# Designing an antibody Fv against a bacterial Mrr-like domain protein

The target is a bacterial restriction system protein containing an Mrr-like N-terminal domain.

Target sequence: MAVPNFQEFFWPLLELASDGQEHTLTEAAEVVARRFGLTEAERNEPLPSGKQTRFWNRLSWARTYLQKAQLLASAGRARFRITERGRKVLEEHPPALDVSYLLE

Starting Fv, numbered sequentially along each chain: VH: QVQLVQSGAEVKKPGASVKVSCKVSGYTIIDLAIHWVRQAPGKGLEWMGGFIPDINYRIYAQKFQGRVTMTEDTSTDTAYMELSSLRSEDTAVYYCATQVFDESPELRLDPWGRGTLVTVSS VL: QSALTQPPSASGSPGQSVTISCTGTSSDVRGYDYVSWYQQHPGKAPKLMIYEDSKRPSGVPDRFSGSKSGNTASLTVSGLQAEDEADYYCSSSDFLGLRAVFGTGTKVTVL

In silico complex, binder last:
Amino acid sequence: MAVPNFQEFFWPLLELASDGQEHTLTEAAEVVARRFGLTEAERNEPLPSGKQTRFWNRLSWARTYLQKAQLLASAGRARFRITERGRKVLEEHPPALDVSYLLE
Amino acid sequence: QVQLVQSGAEVKKPGASVKVSCKVSGYTIIDLAIHWVRQAPGKGLEWMGGFIPDINYRIYAQKFQGRVTMTEDTSTDTAYMELSSLRSEDTAVYYCATQVFDESPELRLDPWGRGTLVTVSS
Amino acid sequence: QSALTQPPSASGSPGQSVTISCTGTSSDVRGYDYVSWYQQHPGKAPKLMIYEDSKRPSGVPDRFSGSKSGNTASLTVSGLQAEDEADYYCSSSDFLGLRAVFGTGTKVTVL
Repeated sequence: MAVPNFQEFFWPLLELASDGQEHTLTEAAEVVARRFGLTEAERNEPLPSGKQTRFWNRLSWARTYLQKAQLLASAGRARFRITERGRKVLEEHPPALDVSYLLE
Repeated sequence: QVQLVQSGAEVKKPGASVKVSCKVSGYTIIDLAIHWVRQAPGKGLEWMGGFIPDINYRIYAQKFQGRVTMTEDTSTDTAYMELSSLRSEDTAVYYCATQVFDESPELRLDPWGRGTLVTVSS
Repeated sequence: QSALTQPPSASGSPGQSVTISCTGTSSDVRGYDYVSWYQQHPGKAPKLMIYEDSKRPSGVPDRFSGSKSGNTASLTVSGLQAEDEADYYCSSSDFLGLRAVFGTGTKVTVL
């Protein structure tokens, strides 16, 4: 029912980027929304501020945390790409890719 | 506008525990990180820990490991900080402050609650 | 471990500028040790004045400016006014923005 917390977007984002190509968050939003079976209401639910949707906000944070942990790299102008470290994490397939994992 | 309302002042004896509340209005607590910062009389600001309700993640300053617990009640948008085994040096004003996840994930604490004075005296 | 050292005091006359240093931040080690600055009047909660080294939240006058060079962040208060007399704290965080540390604090006096 509810939009997943931002940690649940870490793995899907990393998988999307596994082709080594540049991706945008707009592109990722379409893929991730389908993966989680989000309804239109869930996808469009606004944050209390009204500045953006809860879904977009949490997806943006997930992308940012993956970049800070160097699993994704910025590829310029709102684009990102997987790093070698990100590929290694995909290969290792840890039981959970969460904030605790990223802090290691 | 996010507003933080903290519980009232408390007087405690050494060895007791205190639980300070911080009610969030104008925003949902699930979309925030909550931080607790204390200030002893005449002293500087001391970060105690932070909590991200959405992912149930807590990080405590090492000084308070084992004595502090940070929790929340999302149905009332209220955060709690419980400090146990109180000593006289725990006398301080305890602040809650928020990190809003609606923009950048970089740490910035805005707004702050007004603070809760906890006095520990024999 | 990052220890943030500030001068214990600073002063200036009305209309002048005061610059407060904050030393111990290291962007080279973590790459994102952003600095924030907080103002605190006696008996009041801290107020965010600067974040991400140099950005001002809405409602903070542009006479407050922040900068960072190497291992030192600075807060400059220009056009000093009586209400600027307060304690000022810098703060930095870990790379995920989850763990904070505060500077030792600087009391600004307006002469």

All structures and binding effects here are computed predictions, not measurements.

## Trial 1

Q: Do heavy-chain Y57D and light-chain F95R and L96Y weaken predicted binding?

A: Yes, greatly, so the starting Fv remains the working design. Heavy-chain Tyr57 (CDR-H2) originally rests on target Val99 and Leu103, while light-chain Phe95 and Leu96 (CDR-L3) share target Lys68 and Leu103. Charges may suit this largely hydrophobic patch poorly, but the mutant has no reliable modelled pose to check.

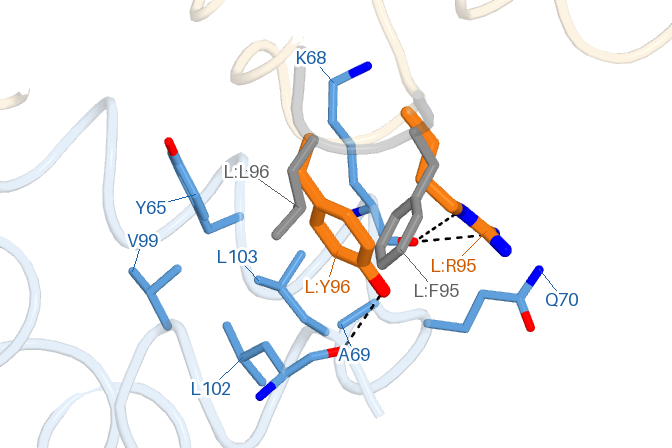
Light-chain L96Y and F95R near target Tyr65, Lys68 and Leu103, with old side chains gray, new ones orange and target residues blue. Dashes in these pictures mark polar contacts in a single prediction; the discussion ignores those that don't recur across predictions.

## Trial 2

Q: Is complex formation predicted to be favoured or disfavoured by heavy-chain G26S and light-chain L98E?

A: Disfavoured, and both are dropped. Ser26 (CDR-H1) loses glycine's faint contact with target Pro48. Glu98 (CDR-L3), replacing a marginally engaged leucine, hydrogen-bonds to target Tyr65 but lies against Val99 and Leu103. Light-chain Leu96 loses its own backbone bond to Tyr65. Shielding a carboxylate from water may cost more than the new bond repays.

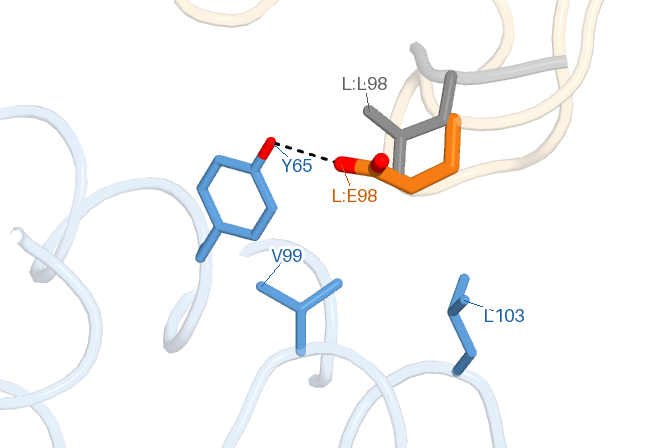
Light-chain L98E beside target Tyr65, Val99 and Leu103.

## Trial 3

Q: Would heavy-chain Y57V be a predicted gain or loss for binding?

A: Neither, and Tyr57 stays. The shorter valine gives up steady contact with target Val99 and Leu103, while heavy-chain Asp54 gains a hydrogen bond to the target's Phe6 backbone. The ring seems dispensable here, perhaps because other contacts compensate.

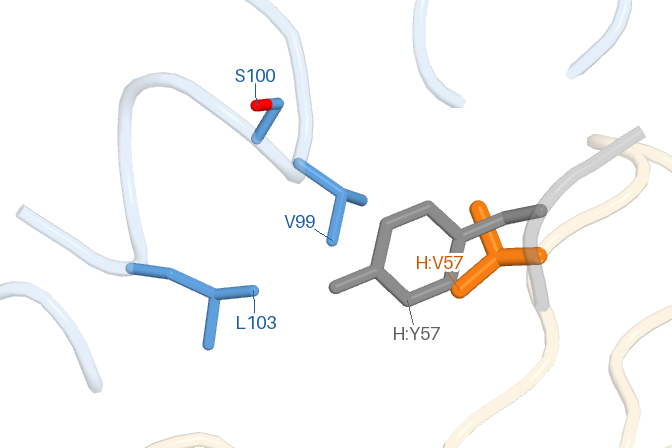
Heavy-chain Y57V near target Val99, Ser100 and Leu103.

## Trial 4

Q: How do heavy-chain T28L, Y57V and F101L affect predicted binding strength?

A: It decreases, so none is kept. Leu28 (CDR-H1) loses threonine's contact with target Pro48, and Val57 retains only Val99. Leu101 (CDR-H3) still touches target Trp61 but lacks phenylalanine's backbone hydrogen bond to it. Since Y57V alone is neutral, suspicion falls on the other two mutations.

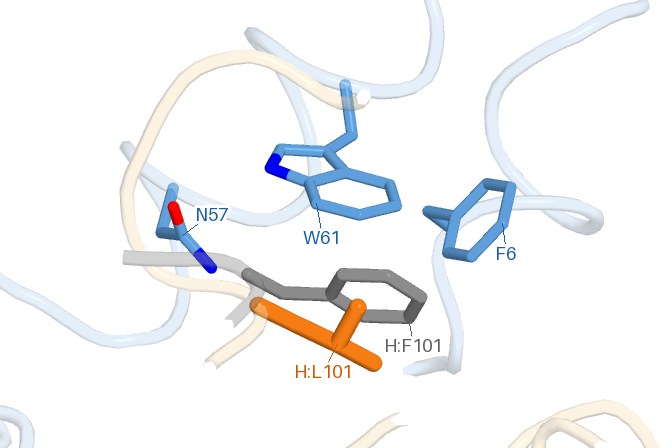
Heavy-chain F101L with target Phe6, Asn57 and Trp61.

## Trial 5

Q: What is the predicted binding outcome of heavy-chain P105F?

A: Improved binding, and P105F enters the working design. In CDR-H3, proline touches target Trp61, Thr64 and Tyr65, whereas phenylalanine covers Ser60, Trp61 and Thr64. A broad ring plausibly fits this helical face better, enough to offset the lost salt bridge between heavy-chain Glu103 and target Lys51.

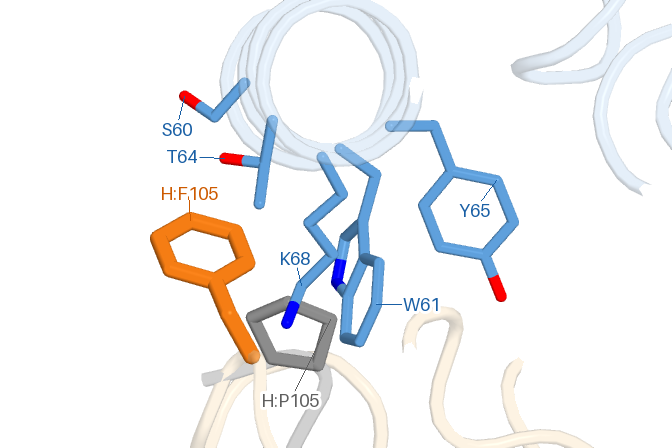
Heavy-chain P105F against target Ser60, Trp61 and Thr64.

## Trial 6

Q: Do heavy-chain I55L and Y57F with light-chain F95Y make a weaker predicted binder?

A: No, a stronger one, and all three carry forward. Leu55 (CDR-H2) keeps target Asn5, Phe6 and Gln7 but releases Val99. Phe57 keeps Val99 and Leu103 but releases Ser100. Tyr95 trades a backbone bond to target Lys68 for hydrogen bonds to the Leu102 and Leu103 backbone. Its added hydroxyl is an appealing explanation, though no mutation is isolated.

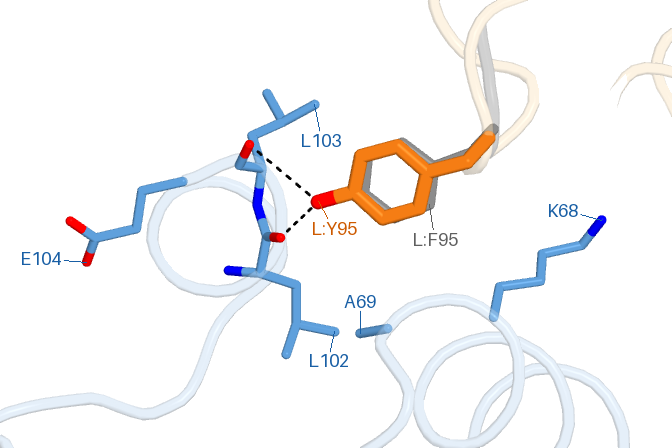
Light-chain F95Y with target Lys68, Leu102 and Leu103.

## Trial 7

Q: Do light-chain Y95L and L98F favour or disfavour the modelled complex?

A: They strongly disfavour it and are discarded. Leu95 only grazes target Lys68 and has no hydroxyl to bond with the Leu102 and Leu103 backbone. Phe98 adds Val99 to leucine's contacts with target Tyr65 and Leu103, but that apparently cannot compensate.

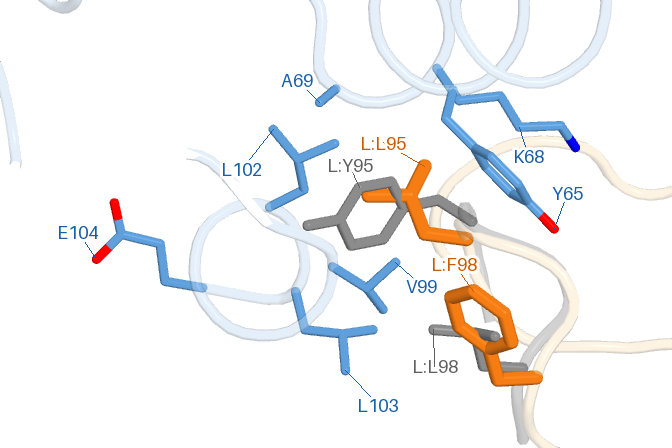
Light-chain Y95L and L98F near target Tyr65, Lys68, Val99 and Leu103.

## Trial 8

Q: Is heavy-chain S104R a gain or a loss for predicted binding?

A: A large loss, so Ser104 stays. Both side chains at this CDR-H3 position hardly reach target Trp61, leaving direct contacts uninformative. However, heavy-chain Asp102 loses its contact with target Leu47 and its hydrogen bond to Ser49, suggesting that the bulky arginine displaces the loop.

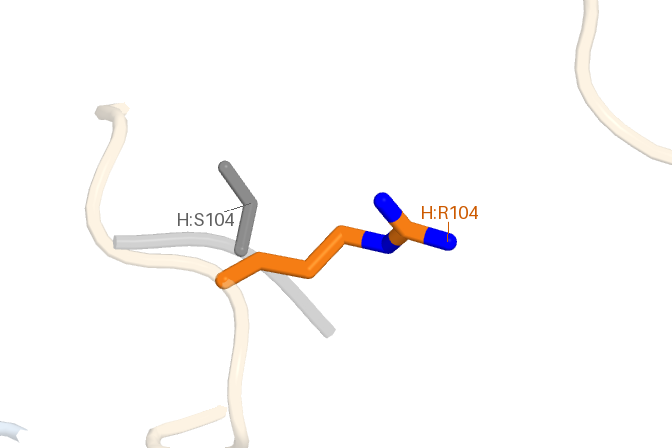
Heavy-chain S104R, with no target residue close enough to draw.

## Trial 9

Q: What do heavy-chain D54S and F57T do to predicted binding strength?

A: It falls sharply, and neither is retained. Ser54 (CDR-H2) forms a backbone hydrogen bond to target Asn5 but forfeits aspartate's salt bridge with Arg58. Thr57 loses Val99 and Leu103. Because valine is tolerated at 57 in an earlier design, leaving Arg58 without this partner may be the greater cost.

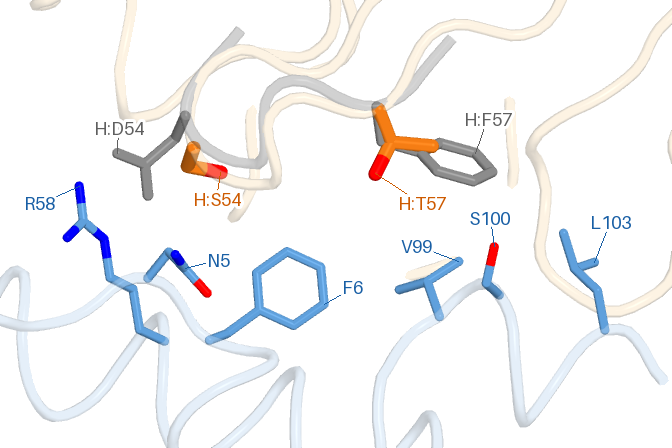
Heavy-chain D54S and F57T near target Asn5, Arg58, Val99 and Leu103.

## Trial 10

Q: How does modelled binding respond to heavy-chain D54Q and V100I?

A: It improves, and both join the working design. Gln54 replaces the salt bridge with hydrogen bonds to target Arg58 and the Phe6 backbone, lying against both residues and Asn5. A longer polar side chain can evidently serve without a charge. Neither valine nor isoleucine at 100 (CDR-H3) steadily touches the target, though an indirect contribution remains possible.

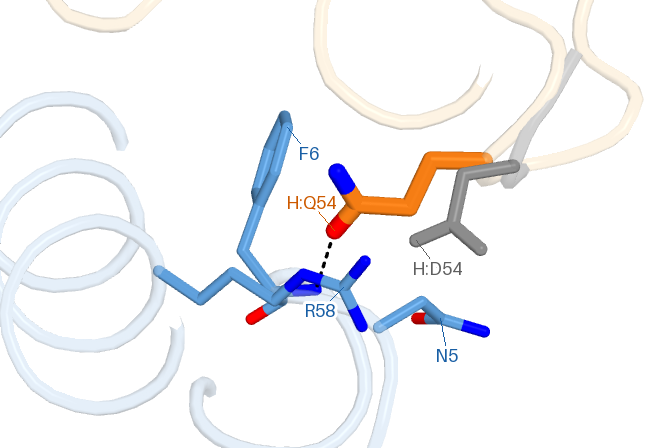
Heavy-chain D54Q with target Asn5, Phe6 and Arg58.

## Trial 11

Q: Are heavy-chain L55Y and D102L expected to weaken binding?

A: Yes, severely, and both are rejected. No dependable pose emerges. In the working design, Leu55 fits against target Asn5, Phe6 and Gln7, where tyrosine may be too large. Asp102 (CDR-H3) hydrogen-bonds to target loop residues Ser49 and Gln52, which a leucine side chain cannot do.

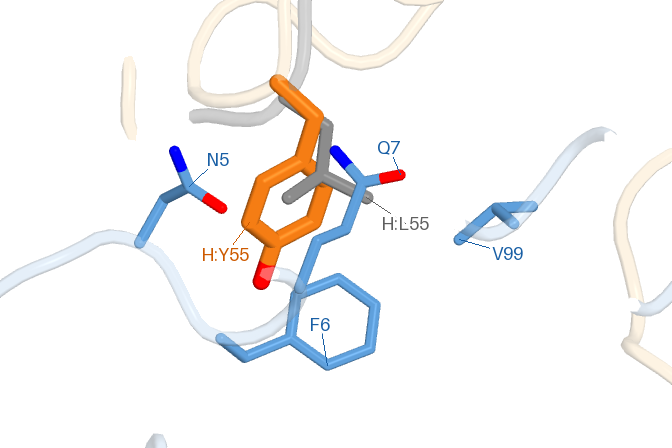
Heavy-chain L55Y near target Asn5, Phe6 and Gln7.

## Trial 12

Q: Is the complex predicted to be favoured or disfavoured by heavy-chain L55P, D102Y and F105S?

A: Heavily disfavoured, leaving the working design unchanged. The pose is again uncertain. Proline may distort CDR-H2, tyrosine replaces the compact acid at the target's Ser49 loop, and serine removes the ring covering Trp61. Any of these could be responsible.

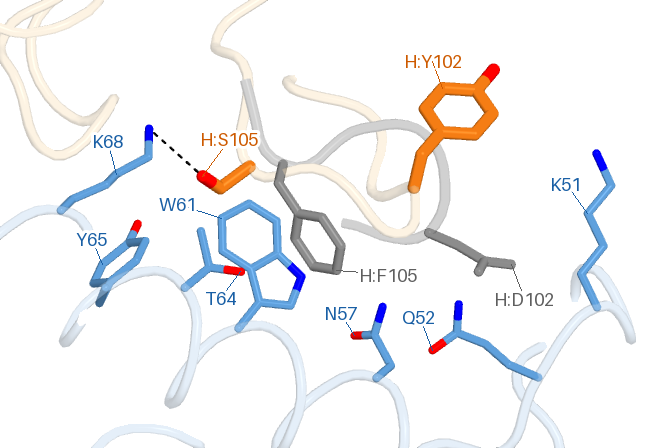
Heavy-chain D102Y and F105S near target Lys51, Gln52, Trp61 and Thr64.

## Trial 13

Q: Would heavy-chain Q54I, F57L and F101W bring a gain or a loss in predicted binding?

A: A large loss, and none is adopted. Ile54 still touches target Phe6 and Arg58 but lacks glutamine's hydrogen bonds. Leu57 only brushes Val99 and Ser100. Trp101 reaches target Tyr65 but loses the backbone bond to Asn57. Heavy-chain Asp31 (CDR-H1) also loses its salt bridge with Arg58, so that arginine may be left poorly satisfied.

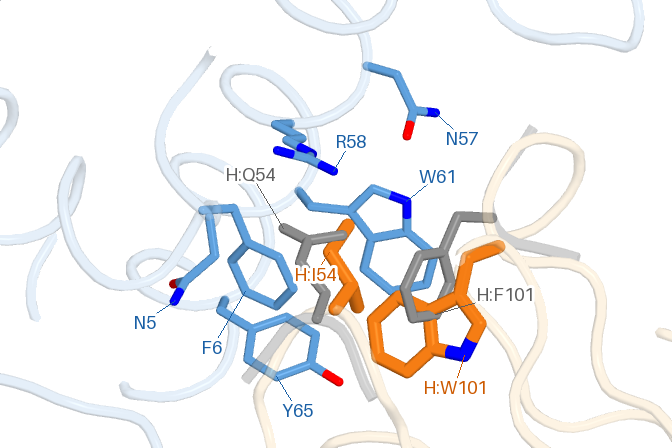
Heavy-chain F101W and Q54I with target Phe6, Asn57, Arg58 and Trp61.

## Trial 14

Q: What impact do heavy-chain T28Q and F105S have on computed binding strength?

A: It drops steeply, so both are set aside. Gln28 merely skims target Pro48, which threonine rests against. Ser105 keeps Trp61 but loses Ser60 and Thr64. This fits the earlier benefit of a ring at 105, although T28Q may share the blame.

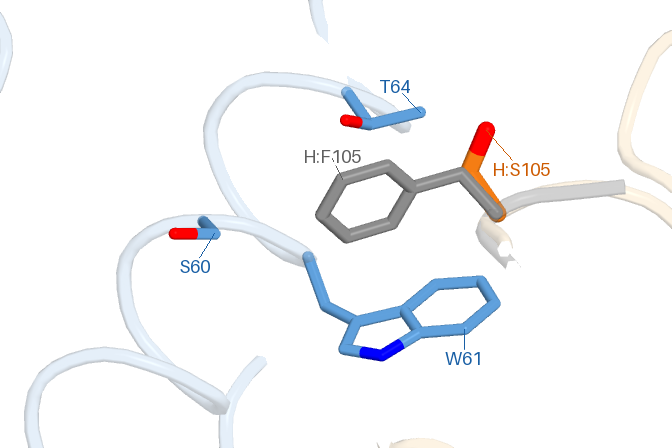
Heavy-chain F105S beside target Ser60, Trp61 and Thr64.

## Trial 15

Q: What binding outcome is predicted for heavy-chain L55F?

A: Greatly impaired binding, so Leu55 stays. Phenylalanine keeps target Phe6 but loses Asn5 and Gln7. Heavy-chain Gln54 also loses Asn5, and heavy-chain Phe101 loses Phe6. The ring probably fits poorly and shifts its neighbours.

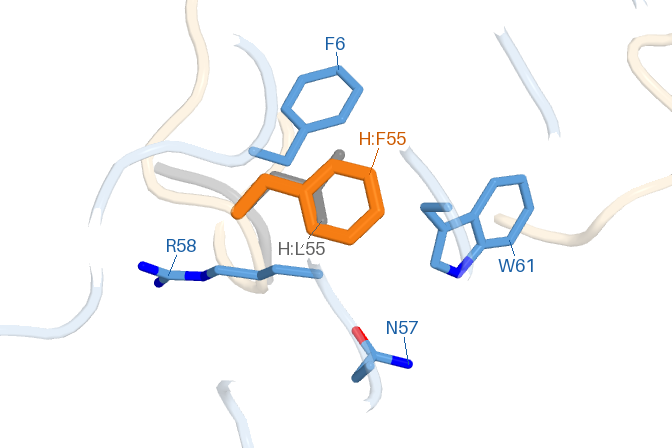
Heavy-chain L55F near target Phe6, Arg58 and Trp61, with the old binder laid onto the new pose.

## What the target wants from a binder

The best design comes from trial 10, with far better predicted binding than the start. It carries heavy-chain D54Q, I55L, Y57F, V100I and P105F, plus light-chain F95Y.

Final sequence: VH: QVQLVQSGAEVKKPGASVKVSCKVSGYTIIDLAIHWVRQAPGKGLEWMGGFIPQLNFRIYAQKFQGRVTMTEDTSTDTAYMELSSLRSEDTAVYYCATQIFDESFELRLDPWGRGTLVTVSS VL: QSALTQPPSASGSPGQSVTISCTGTSSDVRGYDYVSWYQQHPGKAPKLMIYEDSKRPSGVPDRFSGSKSGNTASLTVSGLQAEDEADYYCSSSDYLGLRAVFGTGTKVTVL

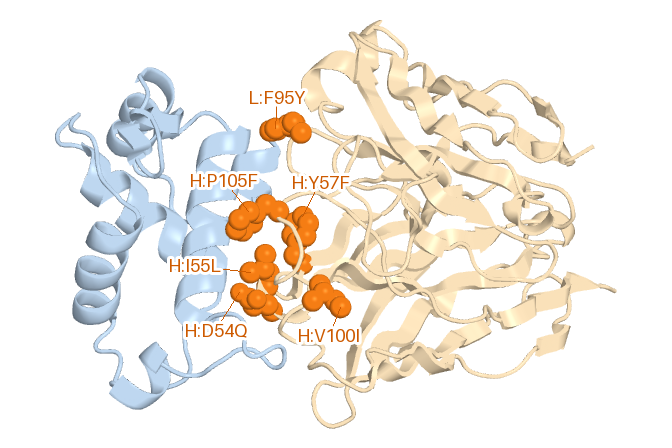
The final complex, with the target pale blue, the binder pale orange and changed side chains as orange spheres.

On the heavy chain, the predictions favour a long hydrogen-bonding side chain at 54 for target Phe6 and Arg58, a branched aliphatic one at 55, and phenylalanines at 101 and 105 against Trp61. The best design also retains Asp31 for target Arg54 and Arg58, Asp102 for the Ser49 loop, and Glu106 for Lys68. Heavy-chain position 57 appears more forgiving.

On the light chain, they favour Tyr95 bonding to the target's Leu102 and Leu103 backbone, with leucines at 96 and 98 against Leu103.

They argue against a ring at heavy-chain 55 and arginine at heavy-chain 104. Less certainly, since these mutations come in groups, they discourage charges facing target Val99 and Leu103, and removing the polar partners of Arg58 or Ser49.